The starting design is a 72-residue helical minibinder that lays its first and third helices against an ArsR family transcriptional regulator from bacteria.

Target sequence: MVNSQKRVTAVFAALADPTRRRIVERLTRHGETPVTALAEPFHVSLPAISRHLRVLERARLIQRKRDGRVHRIRARRDGLQDAQKWMAQCAAIWDSNFDALDELLKTQQRKEKRR

Starting binder: SVEEAKRIGRNVAEQLREFAKGLTEKYRRKMYEVIRELLERVEKAESMEEVLRIMKDAQEKSDPVVPGQLAQ

The two are predicted to dock like this:
């Protein structure tokens, strides 16, 4: 099982490429799409699009389904959810610790006034 | 107390170190520099207000790290 931190790193590495970002965005808007139809708007060869799809699949951002001779691609939430949770952790670290420090300062000010 | 505030600063550093494992190497190094400076300044702090200023400064230095990784 891939470590959660390794999964997050893979998501960001996969999305660092603008073409891969556009692929994911298109799948999110249009739903399940045949590979040939997916390649058309990017004006790239089938080998080039296939390389991008492998990177996205390893990052759990897409999944492939075979329907006879046609390969269909759909977006997966798993990778994006991992990235979203990780980003939220950063904000929470700061928010919770500033709240704790603010409470210490308020408590000290109350003690000083009671004297 | 100052010691209670210093513990909060140390807690931030520990949590940021664990968070940094999800960053790529370039941005992880940037975050480690923020963490190192935070700990050094927190240990020398003489008031809770000073710890607050140190944490705000560290937060500002860390703010571009996640957006920077997303933009690459």
């Amino acid at each position: 099982m891939v470590n959660s931190q390794k999964r997050v790193t893979a998501v960001f590495a996969a999305l660092a490429d603008p073409t891969r970002r556009r692929i994911v965005e298109r799948l999110t808007r249009h739903g399940e799409t045949p590979v040939t139809a997916l390649a058309e708007p990017f004006h790239v060869s089938l080998p080039a699009i296939s390389r991008h799809l492998r990177v996205l699949e390893r990052a759990r951002l897409i999944q492939r389904k075979r329907d006879g001779r046609v390969h269909r691609i759909r977006a997966r939430r798993d990778g994006l959810q991992d990235a979203q949770k990780w980003m939220a952790q950063c904000a929470a670290i700061w928010d919770s610790n500033f709240d704790a420090l603010d409470e210490l300062l308020k408590t000290q000010q109350r003690k000083e006034k009671r004297r | 107390s100052v010691e209670e505030a210093k513990r909060i600063g140390r807690n931030v550093a520990e949590q940021l170190r664990e968070f940094a494992k999800g960053l790529t190497e370039k941005y992880r190094r940037k975050m480690y520099e923020v963490i190192r400076e935070l700990l050094e300044r927190v240990e020398k702090a003489e008031s809770m207000e000073e710890v607050l200023r140190i944490m705000k400064d560290a937060q500002e230095k860390s703010d571009p790290v996640v957006p920077g990784q997303l933009a690459q």

Binder residues I8, V12, L16, F19, L52 and M55 cover a largely hydrophobic target surface running from W86 to L104, while binder N11 and Q15 hydrogen-bond to target N97. All structures and binding effects here are computed, not measured. Mutated positions always belong to the binder, the residues they touch belong to the target, and each step is compared with the template, the best design so far.

Step 1 mutates V to L at position 12, Q to D at 15, L to M at 23 and M to A at 48. The old residues touch target W94/N97, I93/N97, W86 and L104/L105/Q108, respectively. Introduce these and predicted binding declines. M23 loses W86 and A48 keeps only L105, so thinner packing may contribute, as may the new charge beside I93.

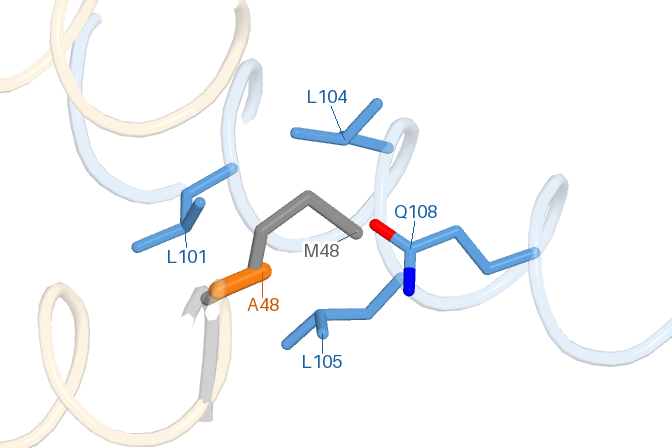
M to A at 48 near target L104, L105 and Q108, with the old side chain gray, the new orange and target residues blue. The close-ups each come from a single predicted structure, whose polar contacts are dashed; the text counts only contacts that most of the models share.

Step 2 mutates L to T at position 16, K to N at 21, S to L at 62 and V to E at 66, which contact target I93/W94, Q5, W94 and W86/M87. This form is predicted to grip far less tightly. No reliable pose emerges, but polar replacements for two hydrophobic contacts are plausible causes.

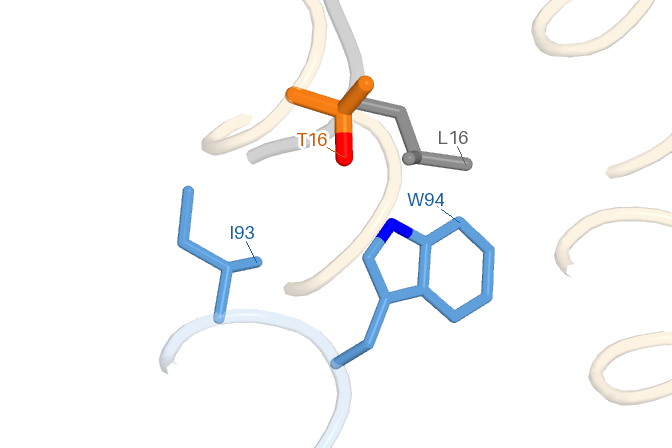
L to T at 16, beside target I93 and W94.

Step 3 mutates the loop: L to M at position 23, on target W86, and T to L at 24, which has no stable contact. With both, predicted affinity falls sharply. The binder's placement becomes uncertain, leaving no contacts to explain why.

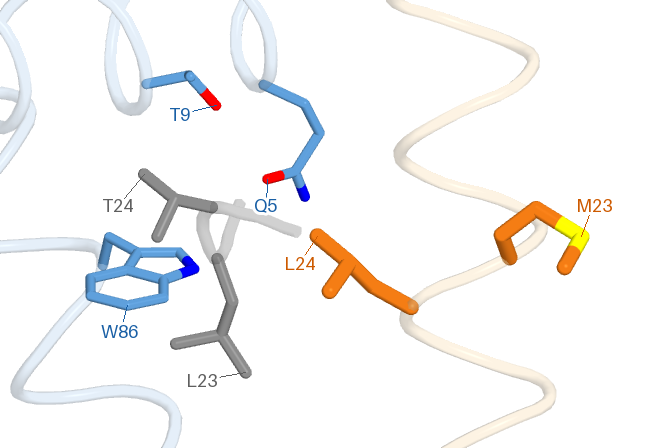
L to M at 23 and T to L at 24, overlaid on the template's pose near target Q5, T9 and W86.

Step 4 mutates F to L at position 19, L to F at 23, L to V at 52 and Q to D at 72. F19 and L23 share target W86, L52 meets F98/L101, and Q72 only grazes the surface. Once these are in, expected affinity is lower. F23 adds target Q5, but V52 loses F98, suggesting valine is too short.

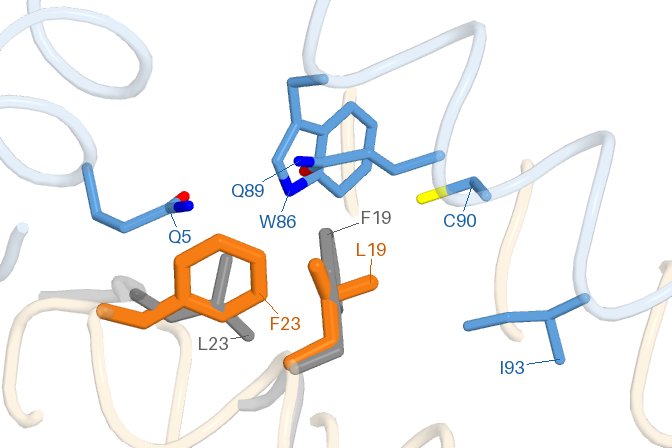
F to L at 19 and L to F at 23 near target Q5, W86 and C90, with the old binder overlaid on the new pose.

Step 5 mutates I to M at position 8, K to Y at 21, G to V at 22 and K to L at 56. I8 nestles among target N97/A100/L101/L104, K21 and G22 meet Q5, and K56 meets F98. Under this variant, the modelled interaction is strongly disfavoured. Without a dependable pose, valine straining the helix end is only a guess.

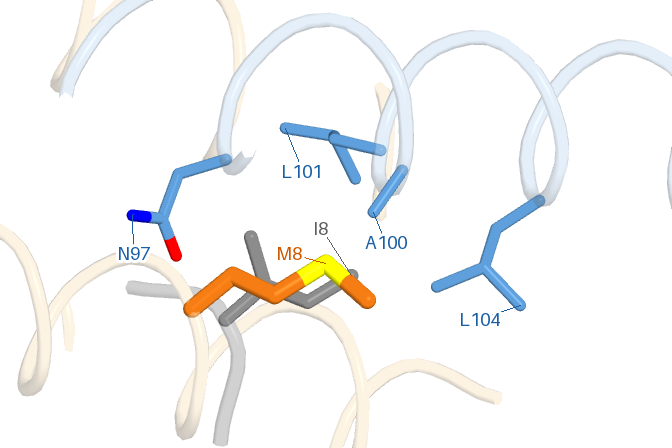
I to M at 8, among target N97, A100, L101 and L104.

Step 6 mutates K to R at position 21, on target Q5, and M to Q at 55, on N97/F98/L101. The result is a steep decline in predicted binding. The complex is unresolved, perhaps because an amide suits the greasy F98/L101 patch poorly.

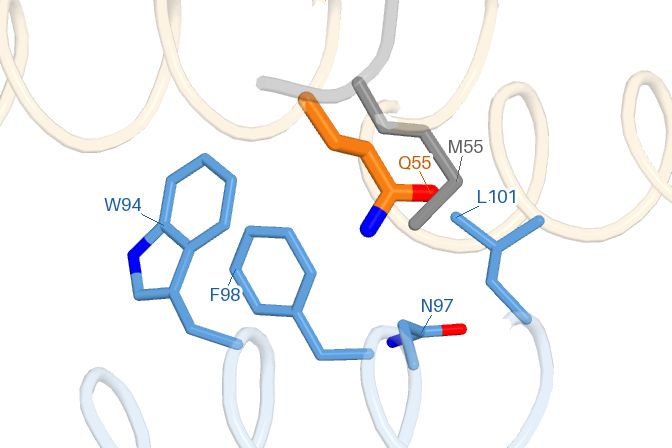
M to Q at 55, near target N97, F98 and L101.

Step 7 mutates V to R at position 12 and S to I at 62, which respectively pack against and hydrogen-bond to target W94. This form is expected to hold far more loosely. It finds no convincing pose, possibly because arginine brings bulk and charge into a packed site.

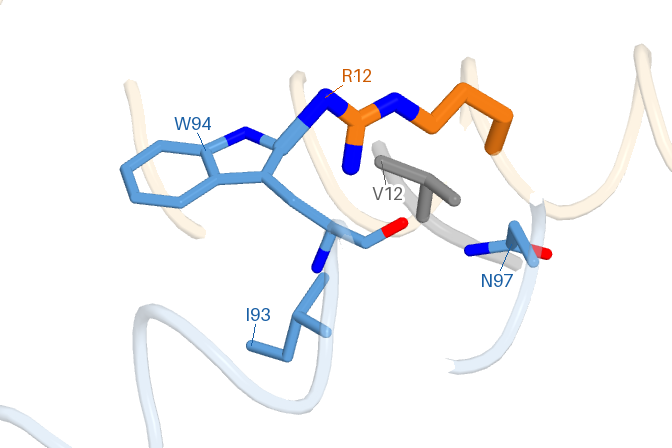
V to R at 12, near target I93, W94 and N97.

Step 8 mutates L to I at position 23, E to Q at 49, M to K at 55 and Q to H at 69, which touch target W86, L105, N97/F98/L101 and F12. With these, computed affinity falls steeply. The pose is uncertain, though burying lysine at 55 is a likely cost.

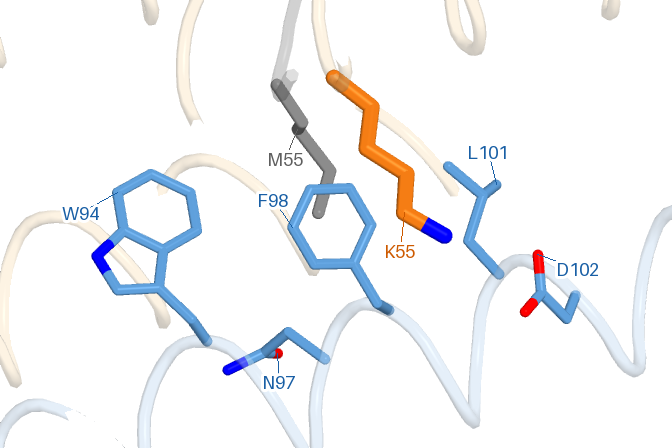
M to K at 55, overlaid on the template's pose near target F98 and L101.

Step 9 mutates E to N at position 4, on target L104, and L to Q at 52, on F98/L101. Once both are in, predicted affinity is about unchanged, and neither is kept. N4 retains L104, while Q52 trades F98 for a hydrogen bond to D102, which may compensate.

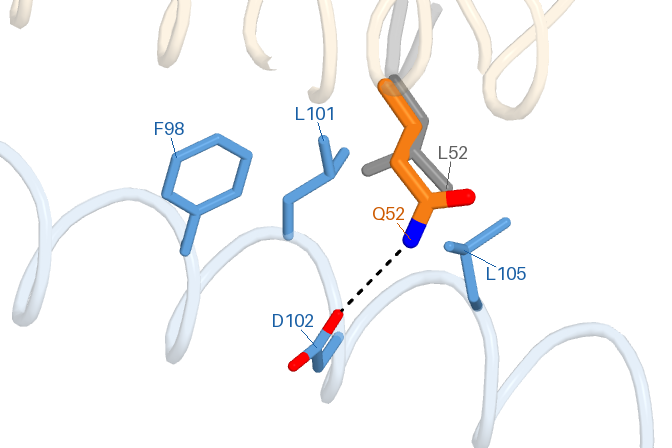
L to Q at 52, near target F98, L101 and D102.

Step 10 mutates M to A at position 48, on target L104/L105/Q108, and K to Q at 56, on F98. The modelled interaction is essentially unaffected, and the template stays. Q56 keeps F98 while A48 hardly reaches the target, suggesting that methionine's contacts are dispensable.

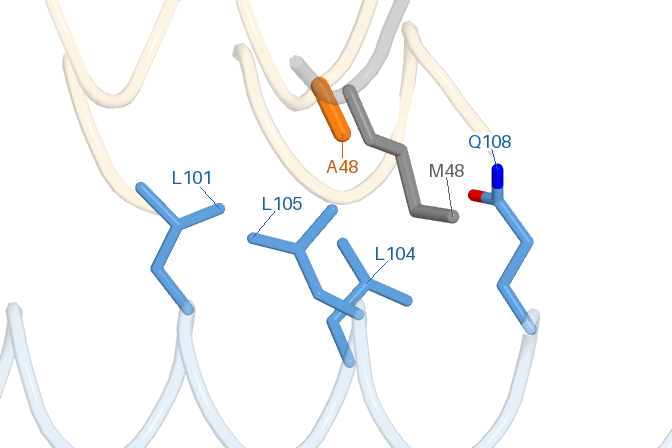
M to A at 48, facing target L104, L105 and Q108.

Step 11 mutates V to L at position 12, L to M at 23, M to A at 48 and P to E at 67. The first three touch target W94/N97, W86 and L104/L105/Q108, while P67 has no lasting contact. Introduce these and predicted binding improves, so all four enter the template. L12 keeps valine's partners, and the backbones of G22 and M23 gain hydrogen bonds to target T9. E67 has no steady partner, but removing proline may relax the third helix. Step 1 shares three of these mutations, so the difference lies in keeping Q15, adding E67, or both.

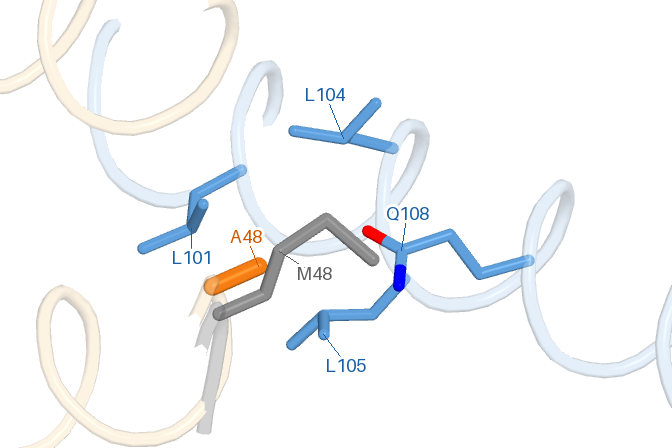
M to A at 48, with target L101, L104, L105 and Q108.

Step 12 mutates E to R at position 4, L to D at 12, Q to T at 15 and E to Y at 18, which contact target L104, W94/N97, I93/N97 and Q5. This form has a far weaker predicted grip. No trustworthy pose remains, and aspartate against W94 is a reasonable suspect.

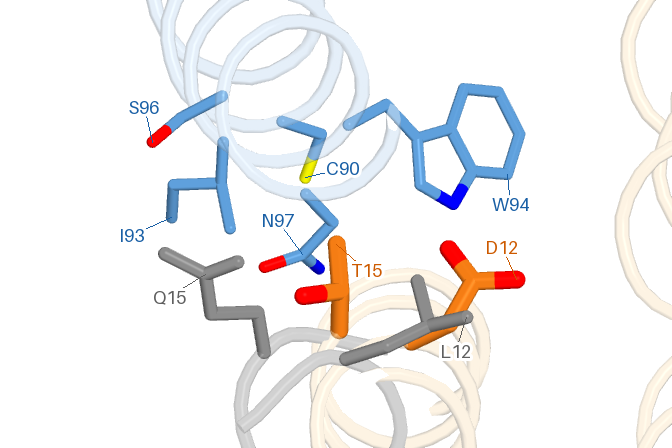
L to D at 12 and Q to T at 15, near target I93, W94 and N97.

Step 13 mutates A to F at position 5, K to Y at 21, A to S at 48 and M to Y at 55. Both alanines skim the target, K21 meets Q5/T9, and M55 meets N97/F98/L101. With these, predicted affinity drops heavily. F5 gains target L101/L104/L105, but binder positions 8, 11 and 55 all lose N97, suggesting that added bulk disturbs the central fit.

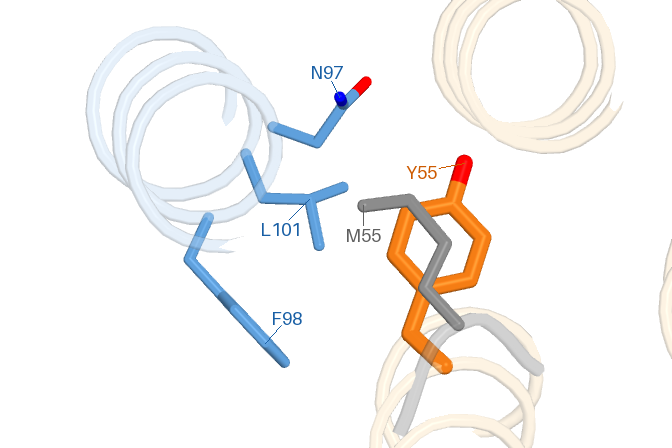
M to Y at 55, against target N97, F98 and L101.

Step 14 mutates S to T at position 62, now only brushing target W94, and A to S at 71, which has no stable contact. Once they are in, expected affinity is higher, and both join the template. T62 packs against W94, plausibly through its extra methyl, and binder Q72 gains a hydrogen bond to the target's F12 backbone. Neither mutation is tested alone.

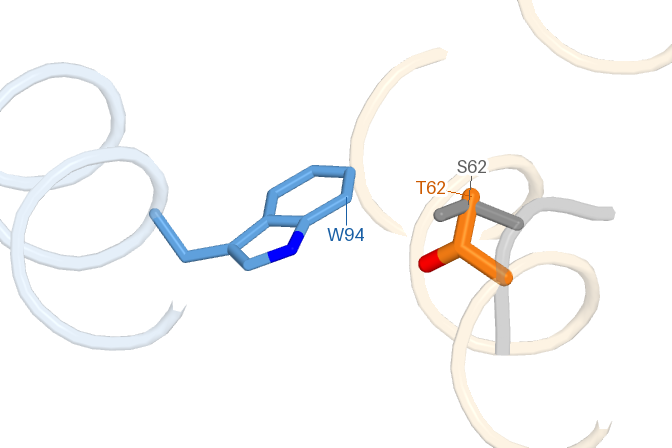
S to T at 62, beside target W94.

Step 15 mutates N to D at position 11, L to I at 12, E to G at 18 and R to F at 28. The first three contact target N97, W94/N97 and Q5, while R28 has no steady partner. The modelled interaction is strongly disfavoured. D11 loses the N97 hydrogen bond, and glycine may destabilise the first helix.

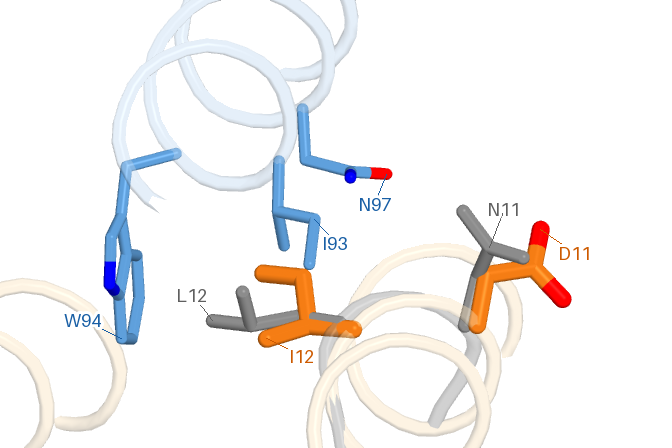
N to D at 11 and L to I at 12, near target W94 and N97.

Step 16 mutates L to T at position 12, T to F at 24, V to M at 51 and M to W at 55, which meet target W94/N97, F12/A13, L101 (faintly) and N97/F98/L101. What follows is a large decline in predicted binding. W55 adds W94, but binder K21 and G22 lose hydrogen bonds to target T9, so the larger side chains may shift the binder.

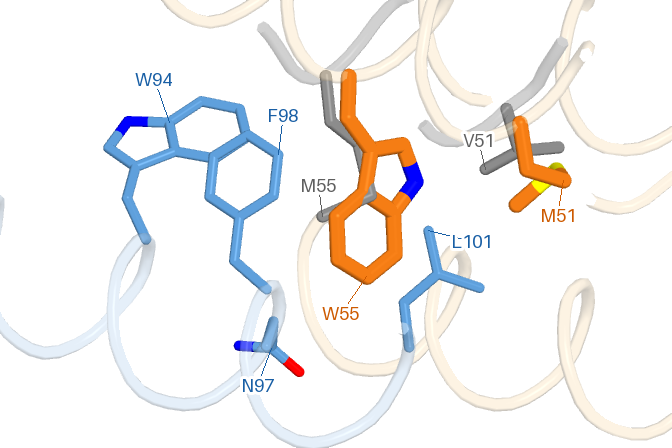
V to M at 51 and M to W at 55, near target W94, F98 and L101.

Step 17 mutates E to H at position 18, G to T at 22, R to T at 28 and T to S at 62. The E18 and G22 backbones bond to target Q5 and T9, R28 lacks a partner, and T62 touches W94. This form is predicted to grip less tightly. T22 gains W86, but the backbone-to-backbone bond with T9 disappears and S62 scarcely reaches W94, losses that may outweigh the gain.

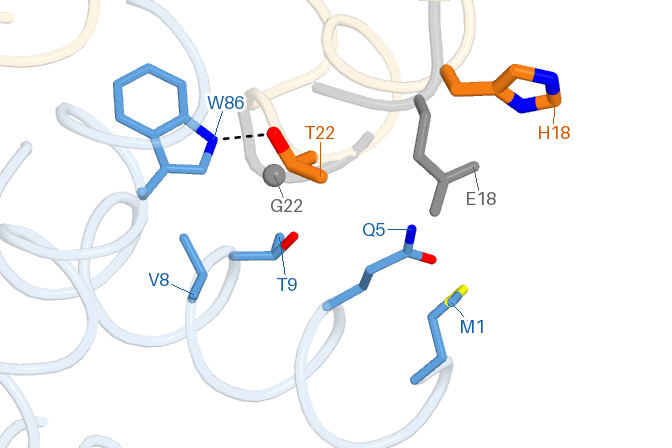
E to H at 18 and G to T at 22, near target Q5, T9 and W86.

Step 18 mutates L to Q at position 12, M to Q at 55, K to F at 56 and L to M at 70, which touch target W94/N97, N97/F98/L101, F98 and F12/M87. With these, computed affinity falls sharply. Most contacts persist, but Q55 and binder N11 lose target N97, and the two central amides are probably costly to bury.

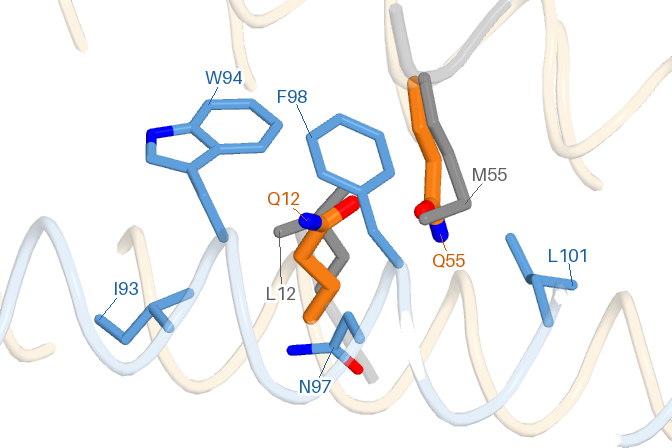
L to Q at 12 and M to Q at 55, around target W94, N97 and F98.

Step 19 mutates N to L at position 11, hydrogen-bonded to target N97, and M to W at 55, on N97/F98/L101. Once both are in, predicted affinity is much lower. Both positions lose N97: leucine's side chain cannot hydrogen-bond, and tryptophan may be too bulky.

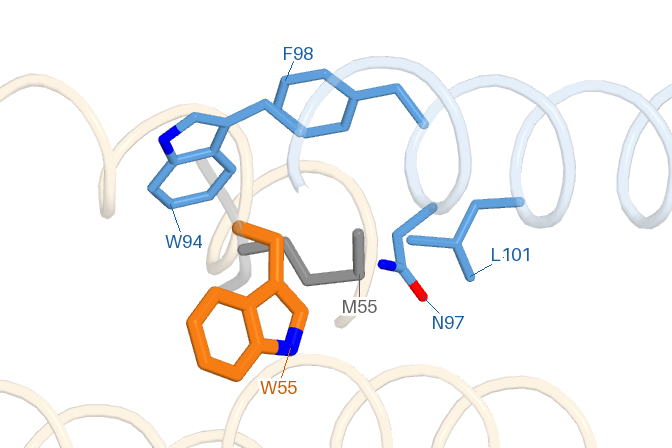
M to W at 55, near target N97, F98 and L101.

The best design is the template from step 14, predicted to bind far better than the start. It carries L12, M23, A48, T62, E67 and S71.

Final binder: SVEEAKRIGRNLAEQLREFAKGMTEKYRRKMYEVIRELLERVEKAESAEEVLRIMKDAQEKTDPVVEGQLSQ

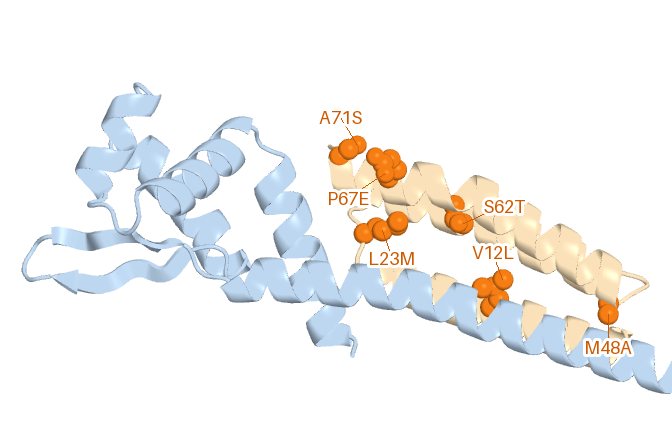
The final complex, with the target pale blue, the binder pale orange and side chains that differ from the start as orange spheres.

The predictions favour a binder that covers target I93, W94, F98 and L101 with medium-sized hydrophobic side chains at 8, 12, 16 and 55, while binder N11 and Q15 hydrogen-bond to target N97. The preferred design also has F19 against target W86, G22 bonding to the backbone of target T9, T62 on target W94, and glutamate in place of proline at 67, although grouped mutations leave individual credit uncertain. Binder positions 4, 48 and 56 appear more forgiving, and 52 accepts glutamine as well as leucine.

The predictions argue against polar or charged residues at 12, giving up the hydrogen bonds to target N97, and adding bulk merely to gain contacts. Methionine is the safest choice at binder position 55, where every replacement tried, whether polar, charged or aromatic, belongs to a variant with far weaker predicted binding.